Shaping a minibinder against an archaeal output domain protein

A tryptophan in a loop was the most distinctive residue of this site, offering a broad aromatic face beside a run of largely nonpolar helical surface. It belonged to the target, a Nitrosopumilus output domain-containing protein from Thermoprotei, and the binder was a helical minibinder of 92 residues. All structures and binding outcomes here were computed from models of the complex, not measured.

Target sequence: MLEVTATDPCKEVLGKHEDVRLGVAKLLNSIAPWLFQVLNFHFKMKLGKDIVTLLINSPKEFYEALTKIYGELGAEMLIEVLDKKLRELKLVESPTQTLTYIIKYGEDREEICKLLLKIAEKT

Starting binder: SEDLEQLEAQLAKAERILRTARLSRRDRRAIRAIIKVLRAAVKALRKVEENGGEPSEETEEEYDELEEELAKLDPAFLIIVLEVFRREEENQ

Modelled complex:
Amino acid sequence: MLEVTATDPCKEVLGKHEDVRLGVAKLLNSIAPWLFQVLNFHFKMKLGKDIVTLLINSPKEFYEALTKIYGELGAEMLIEVLDKKLRELKLVESPTQTLTYIIKYGEDREEICKLLLKIAEKT
Amino acid sequence: SEDLEQLEAQLAKAERILRTARLSRRDRRAIRAIIKVLRAAVKALRKVEENGGEPSEETEEEYDELEEELAKLDPAFLIIVLEVFRREEENQ
């Protein structure tokens, strides 16, 4: 069960959902110019949740859905490309914590939501 | 919808590149793979819009087709396609 507290960055993401969505779209589309639209549409229809909602509520489920599409190695490759782009933008600077770890294990929801806010601000 | 218009524009761009650009075998294969995904996505999204923007059991088959085409897509081809699109825009 996932909860949003009054000081939770994930509550802030919900209030800025469209700005976050546009930032995530720009990030994914920097890999391929249609990628966000295709994946977001697919997840919305198969899982009932858009990408941003899925990342807020269940990052592990997002990873598992990518794995169903691309296999585990393909999903990890895609997330590694995203990690590289985020580091180029200076949005991820940790030498020890990768985007793959954050999404795959999903234990720090607040860290993902903080990242989503940074993506919305930068893009 | 804006998503459908965007996908249709990207599909048309990919089809034009396939017809007109000189592409290596690798690049041509990646563009063909993306075209299959985009066609499936456009088909599925058009079906949803014909149904008033609501998913239904009739649209589920179109989504399964899109999922199948996505599963065939090598993720490395995404990077190749971006490079091809960027290169072709610079040559225009």
């Amino acid at each position: 069960m996932l909860e949003v507290t009054a000081t939770d960055p994930c509550k802030e993401v919900l209030g800025k959902h469209e700005d976050v969505r546009l930032g995530v779209a720009k990030l994914l589309n920097s890999i391929a110019p249609w990628l966000f639209q295709v994946l977001n549409f697919h997840f919305k229809m198969k899982l009932g949740k858009d990408i941003v909602t899925l990342l807020i509520n269940s990052p592990k489920e997002f990873y598992e859905a990518l794995t169903k599409i691309y296999g585990e190695l393909g999903a990890e490759m895609l997330i590694e490309v995203l990690d590289k782009k985020l580091r180029e933008l200076k949005l991820v600077e940790s030498p020890t914590q990768t985007l793959t770890y954050i999404i795959k294990y999903g234990e720090d929801r607040e860290e993902i939501c903080k990242l989503l806010l940074k993506i919305a601000e930068k893009t | 919808s804006e998503d459908l218009e965007q996908l249709e524009a990207q599909l048309a761009k990919a089809e034009r590149i396939l017809r007109t650009a000189r592409l290596s075998r690798r690049d041509r294969r990646a563009i063909r793979a993306i075209i299959k995904v985009l066609r499936a996505a456009v088909k599925a999204l058009r079906k949803v819009e014909e149904n008033g923007g609501e998913p239904s059991e009739e649209t589920e088959e179109e989504y399964d087709e899109l999922e199948e085409e996505l599963a065939k897509l090598d993720p490395a081809f995404l990077i190749i396609v971006l490079e091809v699109f960027r290169r072709e825009e610079e040559n225009q």

The starting binder served as the baseline until a candidate outperformed it and took its place.

The first candidate changed isoleucine 34 to leucine in helix 2 and leucine 70 to tyrosine in helix 3. It was predicted to bind much more weakly. The isoleucine had packed against target Trp34, and the leucine against target Val38 and His42. A bulky tyrosine may have crowded that spot, but no reliable complex emerged to show it.

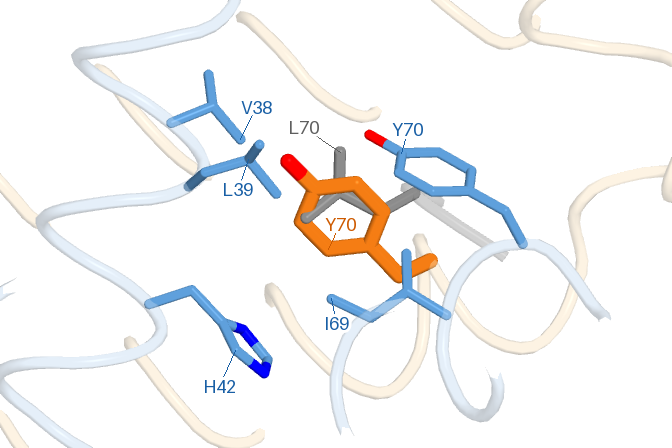
Binder leucine 70 to tyrosine near target Val38, His42 and Tyr70, with the old side chain gray, the new one orange and target residues blue. Here and below, any dashes link polar atoms that lie close in one sampled model; a bond that most other predictions lack is treated as absent in the text.

Next came leucine 45 to alanine in helix 2, proline 55 to glycine in the following loop, and leucine 70 to alanine. Predicted binding was far weaker, and the binder could not be placed with confidence. These residues had covered target Phe41, Met45, and Val38 with His42, respectively, so trimming them together probably removed too much nonpolar surface.

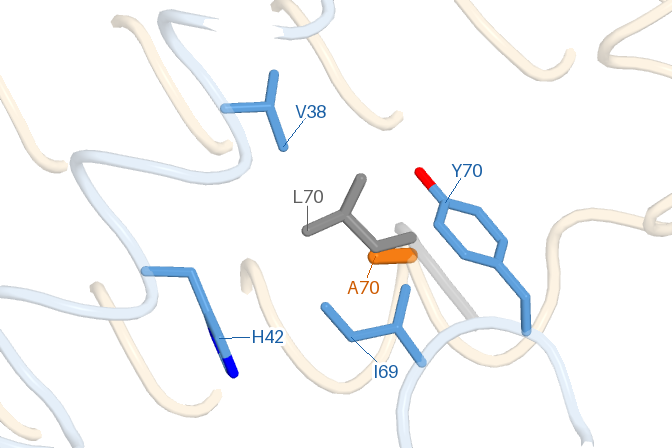
Binder leucine 70 to alanine, beside target Val38, His42, Ile69 and Tyr70.

Pairing leucine 45 to alanine with leucine 78 to alanine, in helix 4, gave weaker predicted binding. Binder Leu78 had nestled among target Ala32, Trp34, Leu35 and Leu78, which a methyl group could hardly span. The arrangement was again uncertain, and either truncation could have been responsible.

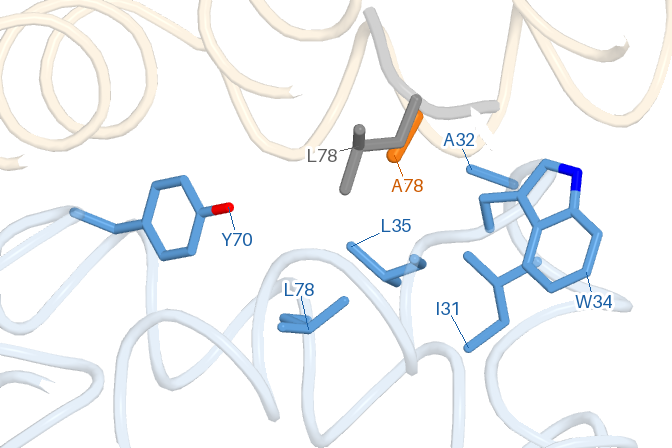
Binder leucine 78 to alanine, among target Ala32, Trp34, Leu35 and Leu78.

A candidate with alanine 30 to leucine and leucine 45 to methionine, both in helix 2, was predicted to bind much more tightly and became the baseline. Position 30 made no steady target contact before or after. The methionine kept the packing on target Phe41, and its flexible, sulfur-containing chain may have fitted the ring better. Elsewhere, binder Leu7 gained target Val38 while binder Pro75 lost target Met77. These modest shifts did not fully explain so large a gain.

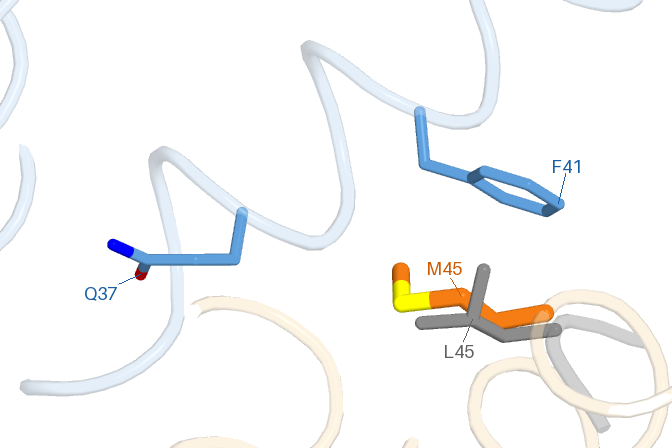
Binder leucine 45 to methionine, beside target Gln37 and Phe41.

With glutamine 6 to proline in helix 1 and valine 37 to glycine in helix 2, the next candidate was predicted to bind far more weakly. The glutamine had hydrogen-bonded to target Gln37 and the backbone of target Pro33, whereas proline only grazed Gln37. Glycine gave up the valine's contact with target Val38, and binder Leu7 slipped off target Trp34 and Gln37. Both new residues tend to destabilize helices, which may have compounded the losses.

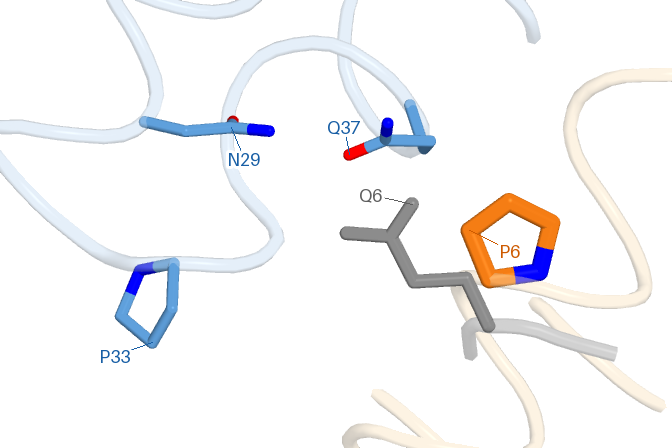
Binder glutamine 6 to proline, near target Asn29, Pro33 and Gln37.

Changing alanine 41 to threonine in helix 2 and leucine 82 to asparagine in helix 4 gave tighter predicted binding, and both were carried forward. Threonine packed on target Val38, which alanine had only brushed. The leucine had lain loosely by the target's loop, while asparagine hydrogen-bonded to the backbone of target Ser30 and Ile31 and packed on Ile31 and Ala32. A small amide suits exposed backbone, though the threonine may have shared the credit.

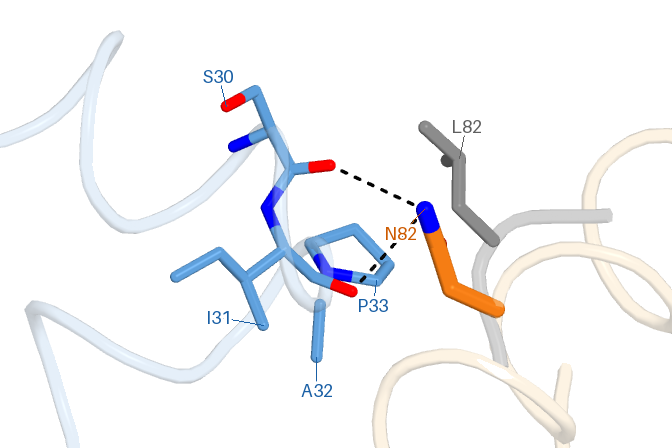
Binder leucine 82 to asparagine, beside target Ser30, Ile31, Ala32 and Pro33.

Leucine 38 to lysine in helix 2, together with leucine 66 to phenylalanine in helix 3, weakened predicted binding sharply. Lysine still lay against target Trp34, and phenylalanine reached target Val38, Phe41 and His42, where the leucine had only skimmed His42. However, helix 1 lost contacts with target Pro33, Trp34 and Gln37. A charge beside the tryptophan, or a ring wedging the partners apart, might have outweighed the added packing.

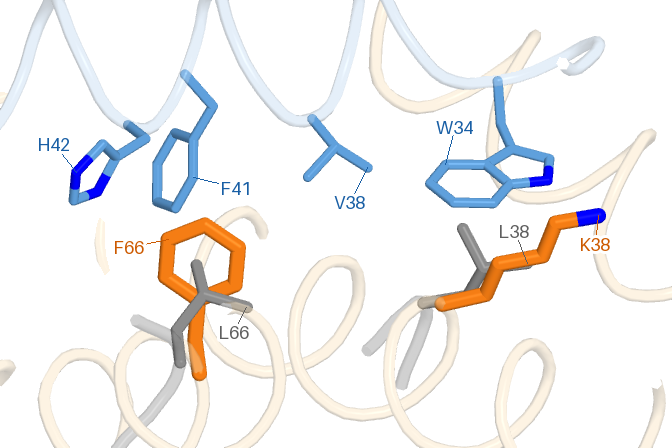
Binder leucine 66 to phenylalanine and leucine 38 to lysine, with target Trp34, Val38, Phe41 and His42.

The next candidate combined glutamine 6 to histidine, isoleucine 31 to threonine in helix 2, and alanine 71 to glycine in helix 3. It was predicted to bind more tightly and became the baseline. Histidine kept the hydrogen bond to the backbone of target Pro33 and added packing on target Gln37. Binder position 31 stayed clear of the target, and position 71 remained marginal, although binder Glu67 gained contact with target Ile69. No single change could be credited.

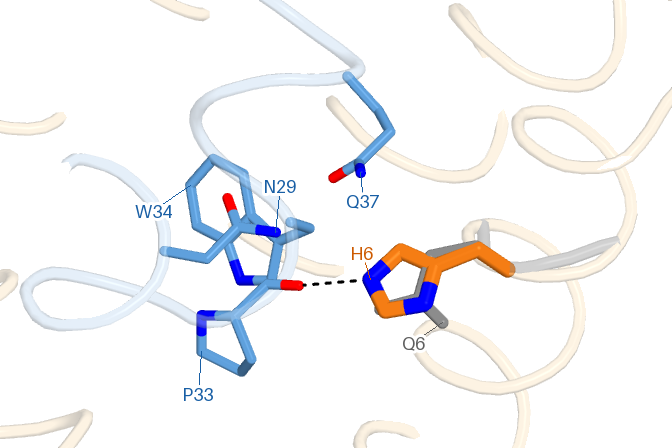
Binder glutamine 6 to histidine, near target Pro33, Trp34 and Gln37.

Tyrosine 63 to phenylalanine in helix 3, with asparagine 82 to threonine, left predicted binding about the same, and the baseline stood. The tyrosine had packed on target Phe41, His42, Met45 and Lys46 and hydrogen-bonded to His42. Phenylalanine, lacking the hydroxyl, kept all but the His42 interactions. Threonine lost the asparagine's packing but retained its bond to the backbone of target Ile31, suggesting that another small polar residue could serve.

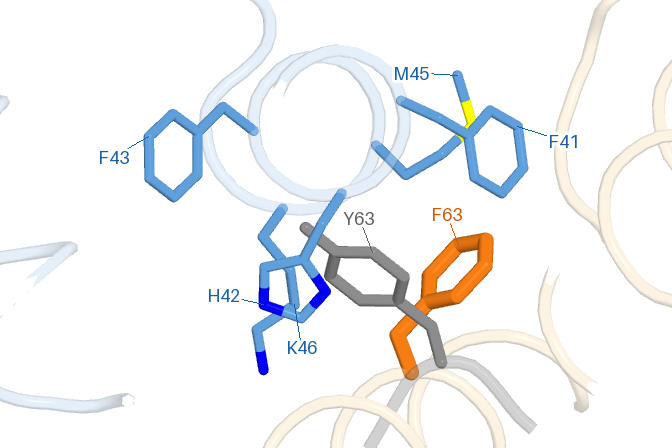
Binder tyrosine 63 to phenylalanine, near target Phe41, His42, Met45 and Lys46.

A candidate carrying tyrosine 63 to alanine and glutamate 67 to glutamine, also in helix 3, had essentially unchanged predicted binding and was set aside. Alanine touched only target Lys46, but binder Thr41 and Thr59 picked up target Phe41 and Met45, perhaps compensating. Glutamine preserved the glutamate's hydrogen bond to target His42, so the charge seemed dispensable.

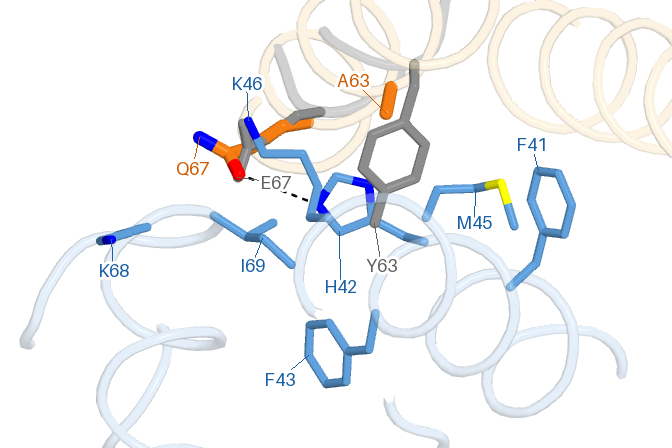
Binder glutamate 67 to glutamine and tyrosine 63 to alanine, near target His42, Lys46, Lys68 and Ile69.

Then came leucine 7 to phenylalanine in helix 1, leucine 70 to valine, and alanine 76 to valine in helix 4. Predicted binding fell steeply, with no dependable placement of the binder. Binder Leu7 had fitted against target Trp34, Gln37 and Val38, binder Leu70 against target Val38 and Ile69, and binder Ala76 against target Met77. All the replacements were nonpolar, which pointed to shape as the likely problem.

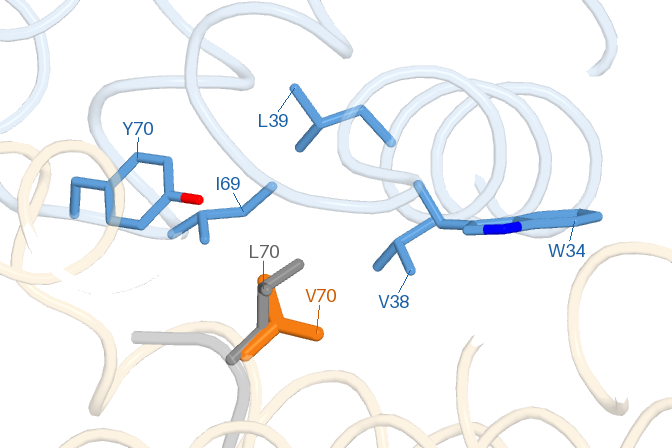
Binder leucine 70 to valine, among target Trp34, Val38, Ile69 and Tyr70.

Histidine 6 to glutamine, alanine 14 to serine in helix 1, and tyrosine 63 to leucine together made no appreciable difference to predicted binding and were not kept. Glutamine bonded to target Gln37 and the Pro33 backbone, serine had no steady contact, and leucine still covered target Phe41 and Met45. The reversal at position 6 cast doubt on histidine as the source of the earlier gain.

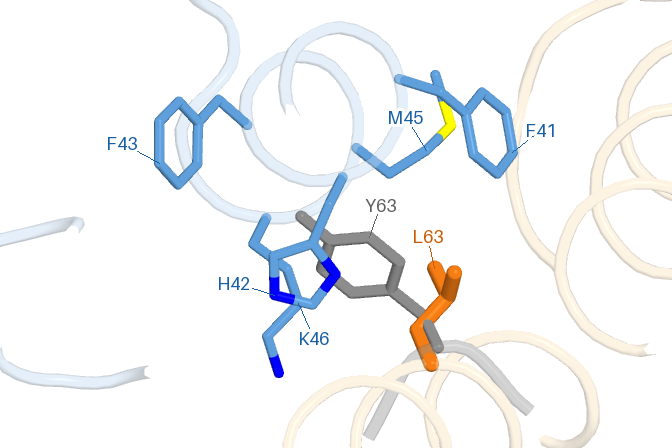
Binder tyrosine 63 to leucine, near target Phe41, His42, Met45 and Lys46.

Glutamate 60 to leucine in helix 3 and isoleucine 80 to methionine in helix 4 were predicted to bind about as well as the baseline, which stayed. Leucine made a new contact with target Met45, while position 80 remained out of steady contact. Extra packing at this edge apparently offered little.

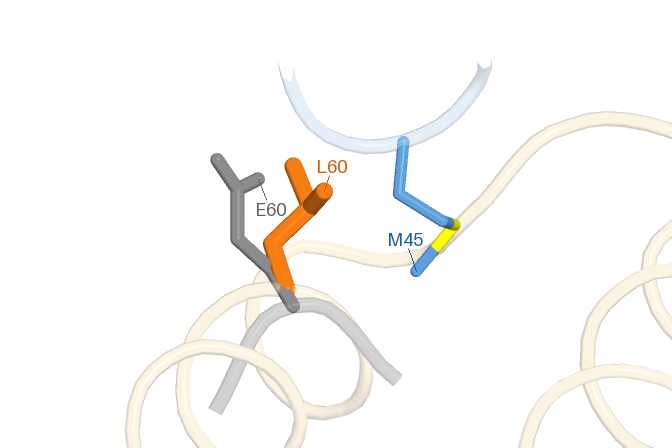
Binder leucine 60 replacing glutamate, beside target Met45.

Another candidate combined leucine 7 to phenylalanine, glutamate 67 to glycine and leucine 70 to phenylalanine. It was predicted to bind much more weakly, and its position on the target was uncertain. Glycine removed the side chain that had bonded to target His42, while rigid rings replaced the leucines flanking target Val38. Crowding was plausible, though these effects could not be separated.

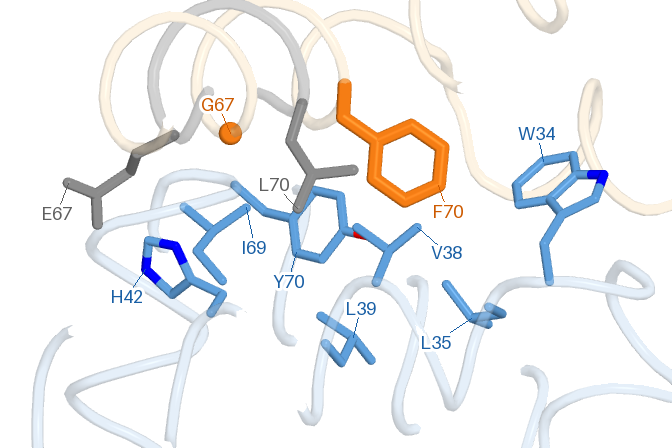
Binder leucine 70 to phenylalanine and glutamate 67 to glycine, near target Val38, His42, Ile69 and Tyr70.

When glutamate 62 to methionine, in helix 3, accompanied tyrosine 63 to alanine and glutamate 67 to glutamine, predicted binding held level and the baseline remained. Position 62 had no steady target contact in either form. Alanine touched target Met45 and Lys46, and glutamine again maintained the bond to target His42.

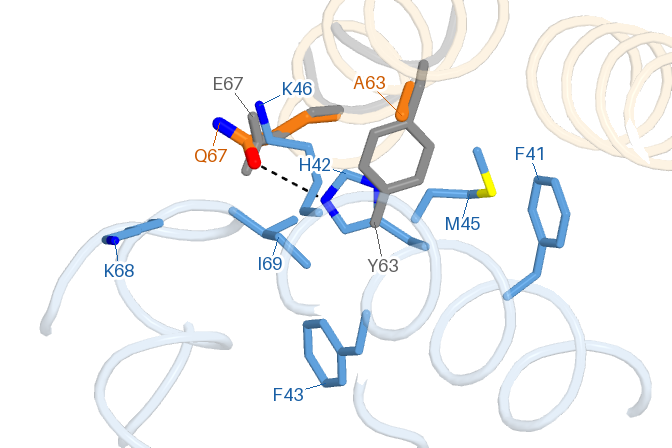
Binder glutamate 67 to glutamine and tyrosine 63 to alanine, with target His42, Met45, Lys46 and Ile69.

Proline 55 to alanine, tyrosine 63 to alanine, and leucine 73 to isoleucine in the loop before helix 4 also left predicted binding much as it was. Binder Ala55 still packed on target Met45, and binder Ile73 only grazed target Tyr70. Binder Thr41 and Thr59 again took up target Phe41 and Met45, possibly making up for the missing ring. These changes were not adopted.

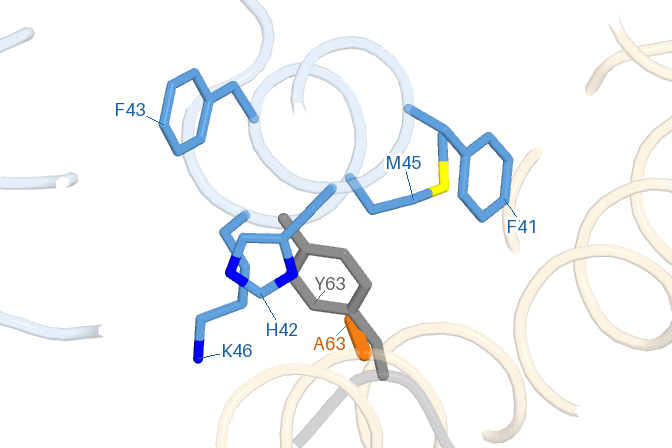
Binder tyrosine 63 to alanine, near target Phe41, His42, Met45 and Lys46.

The best design therefore carried glutamine 6 to histidine, alanine 30 to leucine, isoleucine 31 to threonine, alanine 41 to threonine, leucine 45 to methionine, alanine 71 to glycine and leucine 82 to asparagine. It was predicted to bind much more tightly than the start, with a confidently modelled interface.

Final binder: SEDLEHLEAQLAKAERILRTARLSRRDRRLTRAIIKVLRATVKAMRKVEENGGEPSEETEEEYDELEEELGKLDPAFLIIVNEVFRREEENQ

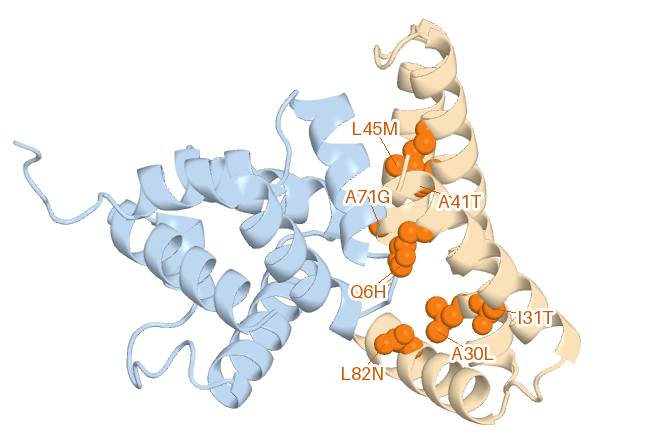
The final complex, with the target pale blue, the binder pale orange and the side chains that differ from the start as orange spheres.

The predictions favored medium-sized aliphatic side chains over target Trp34 and Val38, supplied by binder Leu7, Ile34, Leu38, Leu70 and Leu78. They also favored binder Met45 against target Phe41 and binder Thr41 against target Val38, although every change was tested in company. Around this core, the preference was for hydrogen-bonding residues: histidine or glutamine at binder position 6, asparagine or threonine at 82, and glutamate or glutamine at 67. Binder Tyr63 looked central but proved readily replaceable in the models. The changes to avoid were those found in candidates with weaker predicted binding: rings at binder positions 7, 66 or 70, shorter side chains at 45, 70 or 78, a charge at 38, and proline at 6 or glycine at 37 or 67.